# Antibody Fv against a bacterial Polβ-type nucleotidyltransferase domain

## The surface and the starting design

The binder covered an acidic patch with one large aromatic residue at its centre. On the target, the loop Glu85-Val86-Gly87 ran into a helix carrying Trp90, Met91, Gln94 and Glu95, with Arg31 at one edge and Glu81 at another. The target was a polymerase beta nucleotidyltransferase domain-containing protein from Bacteria; the binder was an antibody Fv.

All structures and outcomes here were computed: each verdict is a predicted change in binding, and nothing was measured.

Target sequence: MVIADPHLDEIVRLLKGYEPERIILFGSRARGDADEYSDYDLIVIKRTERPFLERLRDMVPYLVAFGRTADILVYTPEEFEQMGEVGLGWMVRQEGVVLYERPQDGSAQVV

Starting design: VH: EVQLQESGPSLVKPSQTLSLTCSVTGDSITRRSWSWIRKFPGNKLEYMGYISDSGVTYYHPSLKSRISITRDTSKNQYYLQLNSVTTEDTATYYCARMGFDYWGQGTSVTVSS VL: DIVLTQSPATLSVTPGDSVSLSCRASQSVDDFLHWYQQKSHESPRLLIKYATRLISGIPSRFSGSGSGTDFTLSINSVETEDFGMYFCQQNEAQPITFGGGTKLEIK

Residues are numbered sequentially along each chain. In the starting model, the heavy chain (HC) lay over Glu81, Glu85 and Gln94, while the light chain (LC) held the Val86-Gly87 loop and Glu95. Both chains packed against Trp90.

## HC Arg32 to Thr, HC Val56 to Tyr, LC Glu92 to Leu

With these three mutations, in CDR-H1, CDR-H2 and CDR-L3, the binder was predicted to bind the target more tightly. HC Arg32 had hydrogen-bonded to the target's Gln94, and Thr32 only grazed it. HC Tyr56 still packed on Glu81, as Val56 had. LC Leu92 gained backbone-to-backbone hydrogen bonding with Gly87, where Glu92 had made only slight contact. Losing a negative charge close to Glu85 may have helped, but the three changes were not separated. All three were carried forward.

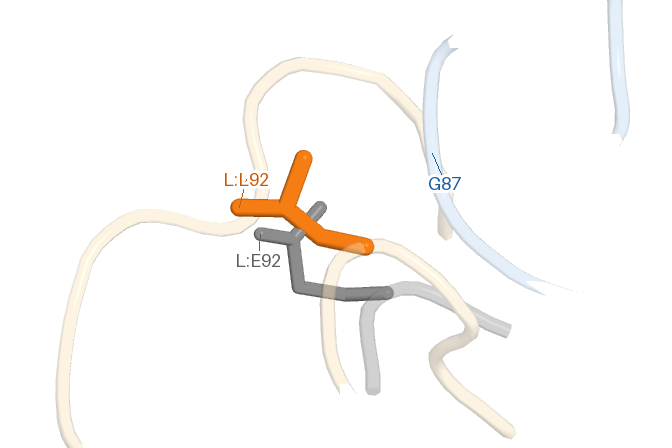
LC Glu92 to Leu beside the target's Gly87, with the old side chain in gray, the new one in orange and the target in blue. The close-ups each come from a single predicted structure, whose polar contacts are dashed; the description keeps to bonds found in a majority of the models.

## LC Arg53 to Leu

Had this CDR-L2 mutation gone ahead, the working design was predicted to remain the better binder of the target. Arg53 sat near the target's Arg31, a like charge, but also formed a salt bridge with Glu95. Leucine cannot form one, which probably explains the loss. The variant's interface was not modelled with confidence, so its new contacts are unknown. Arg53 stayed.

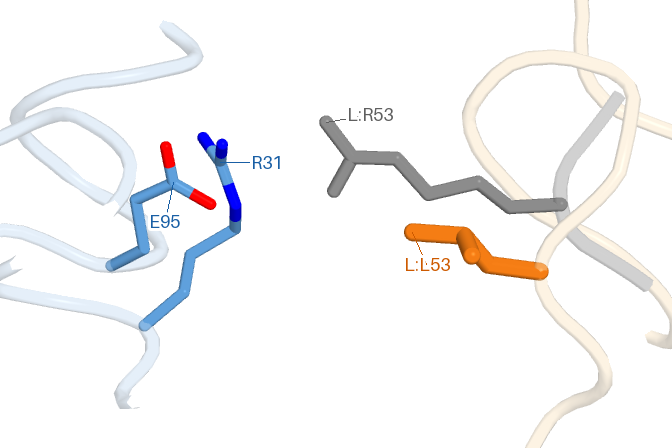
LC Arg53 to Leu, shown with the target's Arg31 and Glu95.

## LC Leu92 to Tyr

This CDR-L3 mutation probably impaired binding, by the prediction. Leu92 had paired backbone to backbone with the target's Gly87; Tyr92 lost that pairing and only skimmed Val86 and Gly87. LC Asn91 regained packing on Trp90, apparently without making up the difference. The larger aromatic side chain may have been harder to accommodate against the loop. Leu92 stayed.

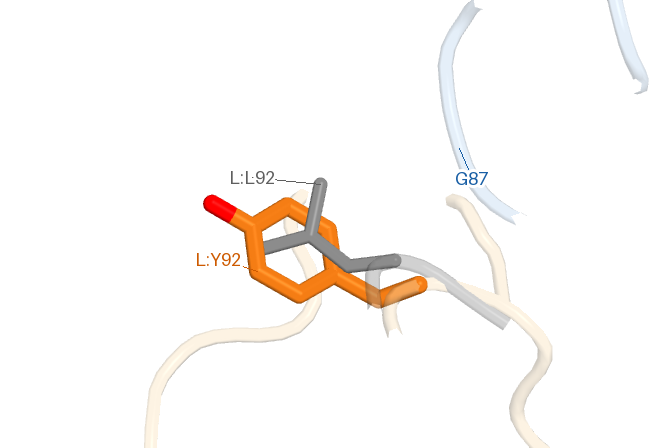
LC Leu92 to Tyr at the target's Gly87.

## HC Gly99 to Lys, LC Arg53 to Leu

This variant paired a CDR-H3 mutation with the CDR-L2 mutation already tried alone. Predicted call: enhanced binding. HC Gly99 had scarcely met Trp90, whereas Lys99 packed on the target's Gln94. HC Thr32 now hydrogen-bonded to Gln94, and HC Met98 packed on it while its backbone hydrogen-bonded to Trp90. LC Leu53 gave up the salt bridge with Glu95. Since Leu53 alone had been predicted worse, Lys99 was the likelier source of the gain, perhaps because its positive charge suited an acidic surface. Both mutations were carried forward.

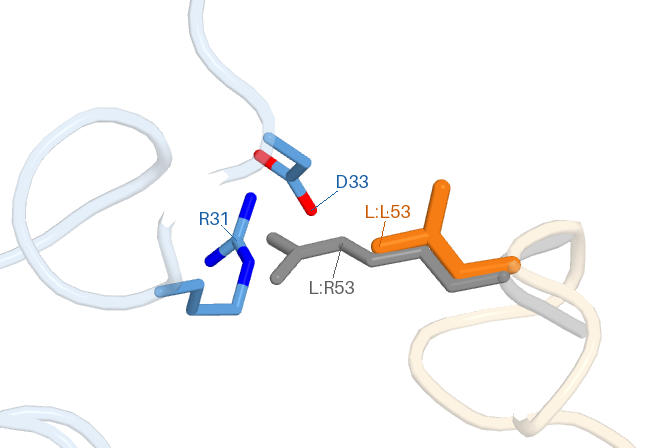
LC Arg53 to Leu near the target's Arg31 and Asp33, with the old binder laid onto the new pose.

## LC Phe32 to Pro

With this CDR-L1 mutation, the binder was predicted to bind the target much less tightly. Phe32 had packed on the target's Gly87 and Met91. Proline is smaller and has no aromatic ring, so it probably could not fill the same space. The model of the variant was too uncertain to show what replaced those contacts. Phe32 stayed.

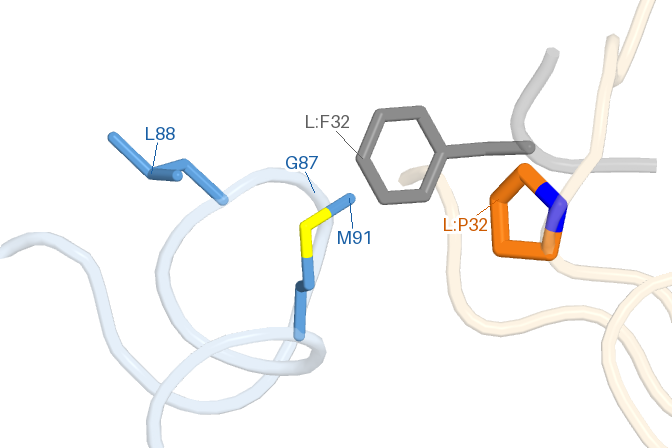
LC Phe32 to Pro, shown with the target's Gly87, Leu88 and Met91.

## LC Ala93 to Gln

Once this CDR-L3 mutation went ahead, the previous working design was predicted to be outperformed as a binder of the target. Neither Ala93 nor Gln93 made more than marginal contact with the target's Val86. The one clear gain lay elsewhere, where LC His34 now packed on Trp90. The local contacts do not really explain the improvement. Gln93 was carried forward.

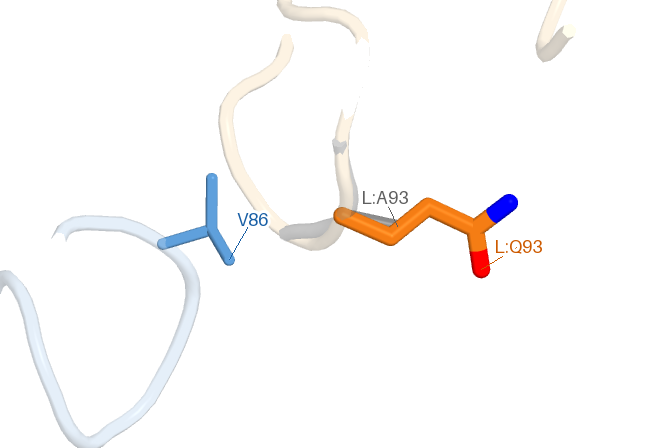
LC Ala93 to Gln near the target's Val86.

## HC Ser33 to Trp, LC Ile96 to Leu

This pair, in CDR-H1 and CDR-L3, probably impaired binding severely, by the prediction. HC Ser33 had hydrogen-bonded to and packed on the target's Glu85, and LC Ile96 had packed on Val86. No reliable interface was modelled for the variant. Tryptophan is far bulkier than serine and may not have fitted against Glu85, though the pair was never split. Ser33 and Ile96 stayed.

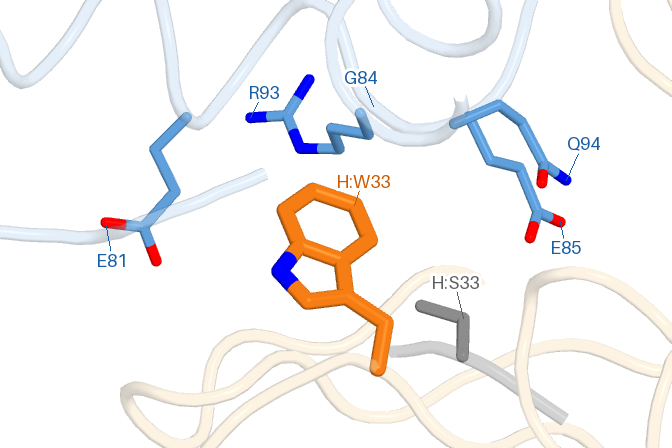
HC Ser33 to Trp, shown with the target's Glu81, Gly84, Glu85, Arg93 and Gln94.

## LC Gln94 to Tyr

Predicted call for this CDR-L3 mutation: enhanced binding. Gln94 had packed on the target's Val86. Tyr94 kept that packing and added a side-chain hydrogen bond to the backbone of Glu85, while HC Phe100 regained packing on Trp90. Tyrosine probably suited the spot because it offers both an aromatic ring and a polar hydroxyl. Tyr94 was carried forward.

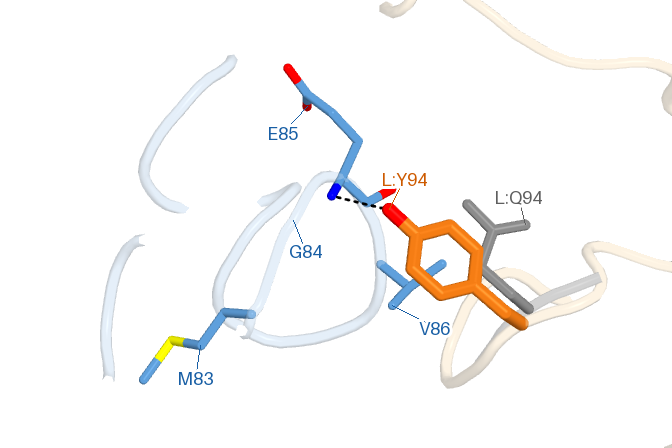
LC Gln94 to Tyr, shown with the target's Met83, Gly84, Glu85 and Val86.

## LC Phe32 to His, LC Lys49 to Asn, LC Tyr94 to Glu

With these three mutations, the binder was predicted to bind the target much less tightly. His32 still packed on the target's Gly87 and Met91. Asn49, in the framework, lost the salt bridge with Glu95, and Glu94 kept its packing on Val86 but not the hydrogen bond to Glu85. Several contacts with Trp90 also disappeared. Removing a positive charge and adding a negative one probably suited this acidic surface badly, though no single mutation can be blamed. None was kept.

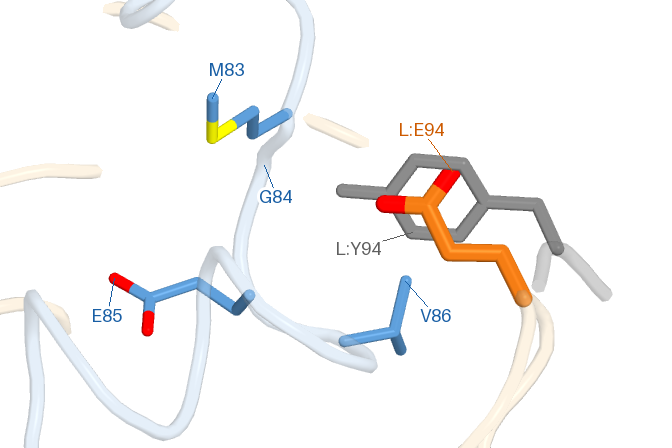
LC Tyr94 to Glu, shown with the target's Met83, Gly84, Glu85 and Val86.

## HC Lys99 to Gly, LC Leu53 to Arg

Had this pair, which restored the original residues at both positions, gone ahead, the working design was predicted to remain by far the better binder of the target. LC Arg53 recovered its salt bridge with Glu95, again close to the like-charged Arg31. HC Gly99 lost the packing on Gln94, as did HC Met98, and the HC Thr32 hydrogen bond to Gln94 went too. Glycine has no side chain to cover Gln94, which may have outweighed the regained salt bridge. Lys99 and Leu53 stayed.

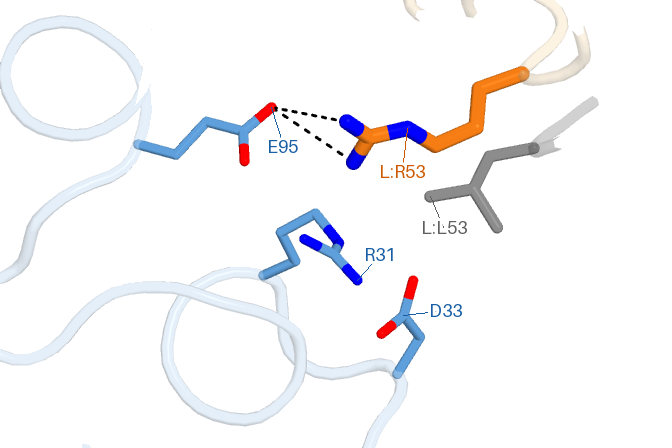
LC Leu53 to Arg, shown with the target's Arg31, Asp33 and Glu95.

## HC Ser33 to Thr

This CDR-H1 mutation probably made no real difference to binding, by the prediction. Thr33 hydrogen-bonded to and packed on the target's Glu85 just as Ser33 had. HC Phe100 lost its packing on Trp90, with no evident cost. Threonine is only slightly larger than serine and keeps the hydroxyl, which fits the even result. Ser33 stayed.

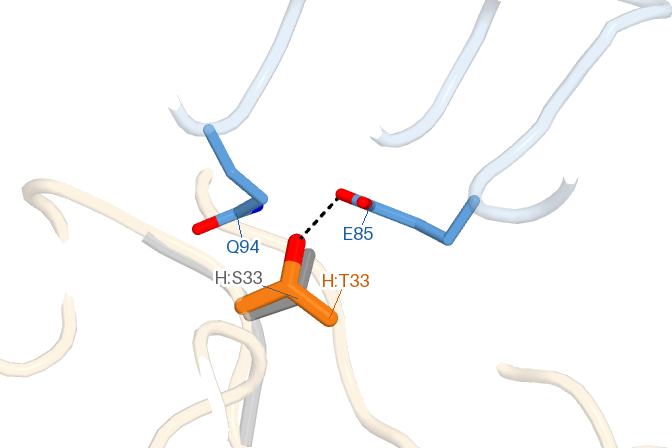
HC Ser33 to Thr, shown with the target's Glu85 and Gln94.

## HC Ser33 to Thr, LC Tyr94 to Ile

Predicted call for this pair: strongly reduced binding. HC Thr33 again held Glu85. LC Ile94 still packed on the target's Val86 but lost the hydrogen bond to the backbone of Glu85; HC Tyr50 gained one there instead. Because Thr33 alone had been neutral, suspicion falls on Ile94, which has neither ring nor hydroxyl, though it was not tested alone. Ser33 and Tyr94 stayed.

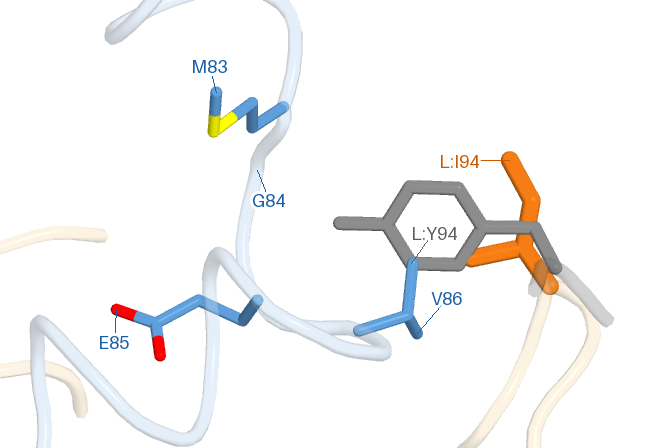
LC Tyr94 to Ile, shown with the target's Met83, Gly84, Glu85 and Val86.

## HC Lys99 to Asp

With this CDR-H3 mutation, the binder was predicted to bind the target less tightly. Lys99 had packed on the target's Gln94; Asp99 only brushed Trp90 and Gln94. The HC Thr32 hydrogen bond to Gln94 and the LC Lys49 salt bridge with Glu95 were also lost. A negative charge near Glu95 was probably unfavorable. Lys99 stayed.

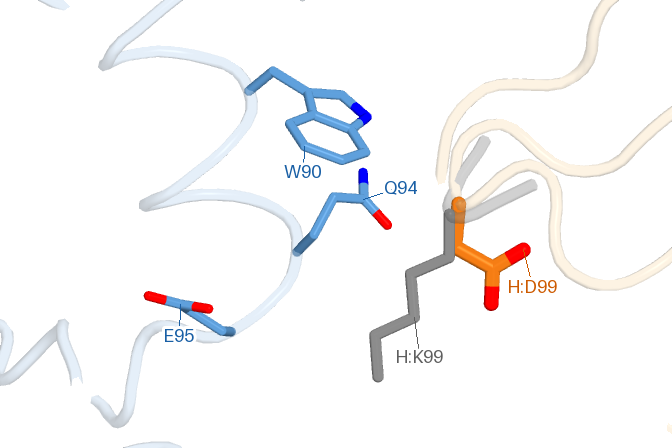
HC Lys99 to Asp, shown with the target's Trp90, Gln94 and Glu95.

## LC Asn91 to Ile

Had this CDR-L3 mutation gone ahead, the working design was predicted to remain the better binder of the target. Ile91 kept the backbone pairing with Gly87 and the packing on Trp90, and added packing on Val86. The HC Lys99 backbone also gained a hydrogen bond to Gln94. On contacts alone the variant looked at least as good, so they do not explain the loss. Asn91 stayed.

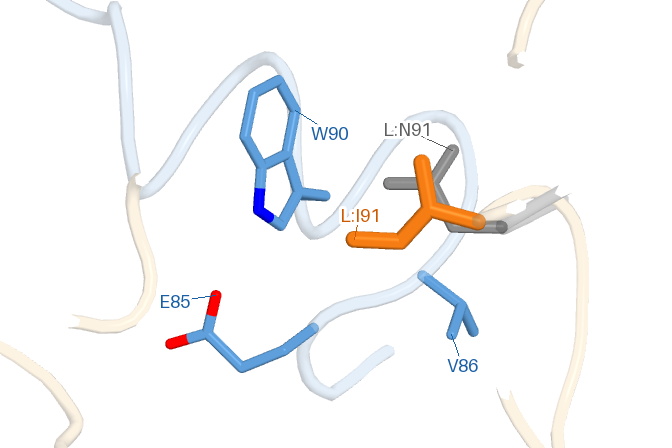
LC Asn91 to Ile, shown with the target's Glu85, Val86 and Trp90.

## LC Asn91 to Asp, LC Leu92 to Phe, LC Tyr94 to Lys

This triple change in CDR-L3 probably impaired binding severely, by the prediction. The original residues had supplied the backbone pairing with Gly87, packing on Trp90 and Val86, and the hydrogen bond to Glu85. The variant gave no dependable interface model. Asp91 would put a negative charge near Glu85, one plausible problem among three untested separately. None was kept.

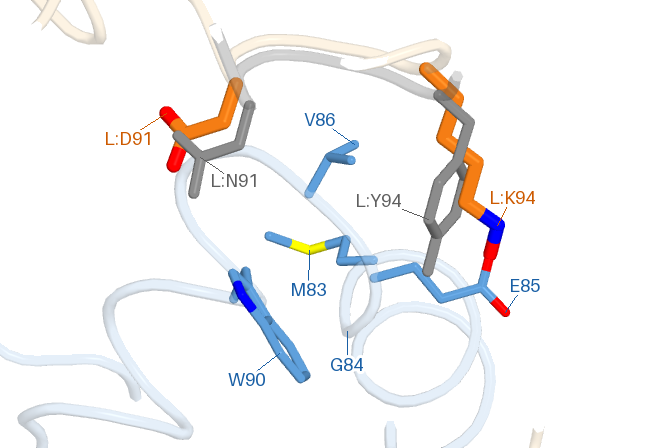
LC Tyr94 to Lys and LC Asn91 to Asp, shown with the target's Met83, Gly84, Glu85, Val86 and Trp90.

## LC Lys49 to Asp, LC Asn91 to Tyr, LC Gln93 to Trp

Predicted call for this framework and CDR-L3 combination: strongly reduced binding. Lys49 had formed a salt bridge with the target's Glu95, and Asn91 had packed on Trp90; Gln93 had touched Val86 only lightly. The variant's pose could not be trusted. Asp49 would replace attraction to Glu95 with repulsion, a likely contributor, but the two bulky CDR-L3 changes may have mattered as well. None was kept.

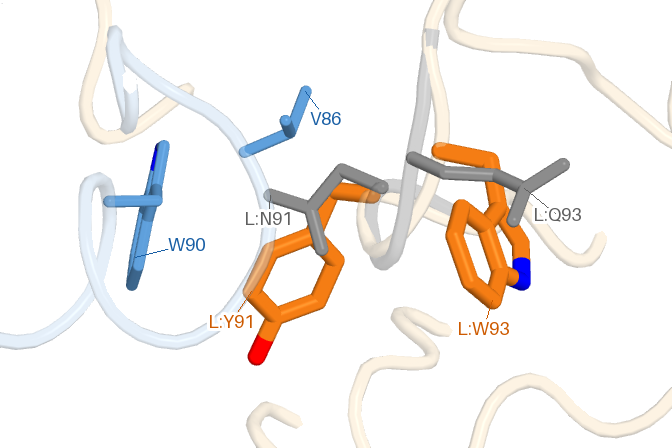
LC Asn91 to Tyr and LC Gln93 to Trp, shown with the target's Val86 and Trp90.

## LC Phe32 to Pro, LC Tyr50 to Ser, LC Asn91 to Thr

With these three mutations, the binder was predicted to bind the target much less tightly. Pro32 lost the packing on Gly87 and Met91. Ser50, in CDR-L2, kept a hydrogen bond to Glu95 but not the packing of Tyr50 on Trp90, Met91 and Glu95. Thr91 held the contacts of Asn91. LC Asp31 gained a salt bridge with the target's Arg31, while that of LC Lys49 with Glu95 was lost. Losing two aromatic rings was probably costly, and Pro32 had already been predicted much worse alone. None was kept.

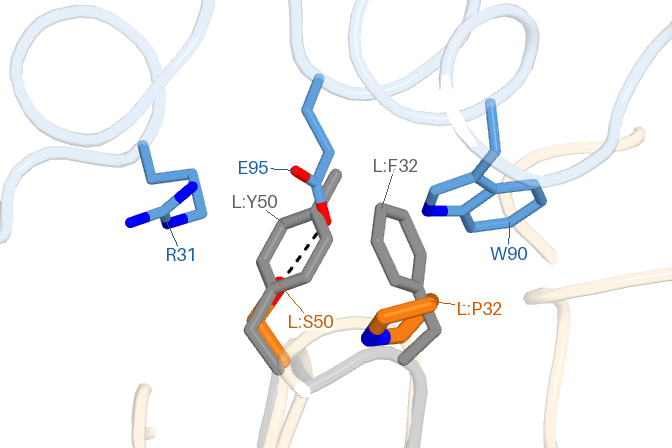
LC Tyr50 to Ser and LC Phe32 to Pro, shown with the target's Arg31, Trp90 and Glu95, with the old binder laid onto the new pose.

## The final design

The last working design was the best overall, and was predicted to bind far better than the starting design. It carried HC Thr32, Tyr56 and Lys99, and LC Leu53, Leu92, Gln93 and Tyr94.

Final design: VH: EVQLQESGPSLVKPSQTLSLTCSVTGDSITRTSWSWIRKFPGNKLEYMGYISDSGYTYYHPSLKSRISITRDTSKNQYYLQLNSVTTEDTATYYCARMKFDYWGQGTSVTVSS VL: DIVLTQSPATLSVTPGDSVSLSCRASQSVDDFLHWYQQKSHESPRLLIKYATLLISGIPSRFSGSGSGTDFTLSINSVETEDFGMYFCQQNLQYPITFGGGTKLEIK

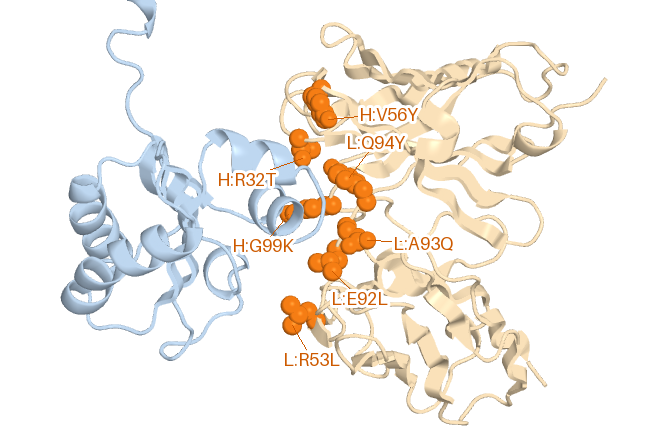
The whole final complex, with the target in pale blue, the binder in pale orange and the side chains that differ from the start as orange spheres.

## What this target wants from a binder

The predictions favor aromatic side chains around Trp90 and the Val86-Gly87 loop. LC Phe32 should stay: proline there was predicted much worse even alone. LC Tyr94 combined packing on Val86 with a hydrogen bond to Glu85, and Glu, Ile and Lys all appeared in much weaker variants, though always with other mutations. LC Tyr50 probably matters too, but was changed only in company.

Against the acidic residues, they favor positive or small polar groups. HC Lys99 looked better than aspartate, and probably better than glycine, which was compared only alongside changes at LC 53. LC Lys49 faced Glu95, and both variants that replaced it fell far behind, again in combinations. HC Ser33 or Thr33 served equally well at Glu85; tryptophan is best avoided, with the doubt that it was tested in a pair.

In CDR-L3, LC Leu92 was favored over tyrosine, and LC Asn91 over isoleucine for reasons the contacts do not show. LC 53 remains open: leucine was predicted worse alone, yet belonged to the better pair once HC Lys99 was present. The broad advice is to keep the rings around Trp90, avoid new negative charge, and not judge a mutation by its contact gains alone.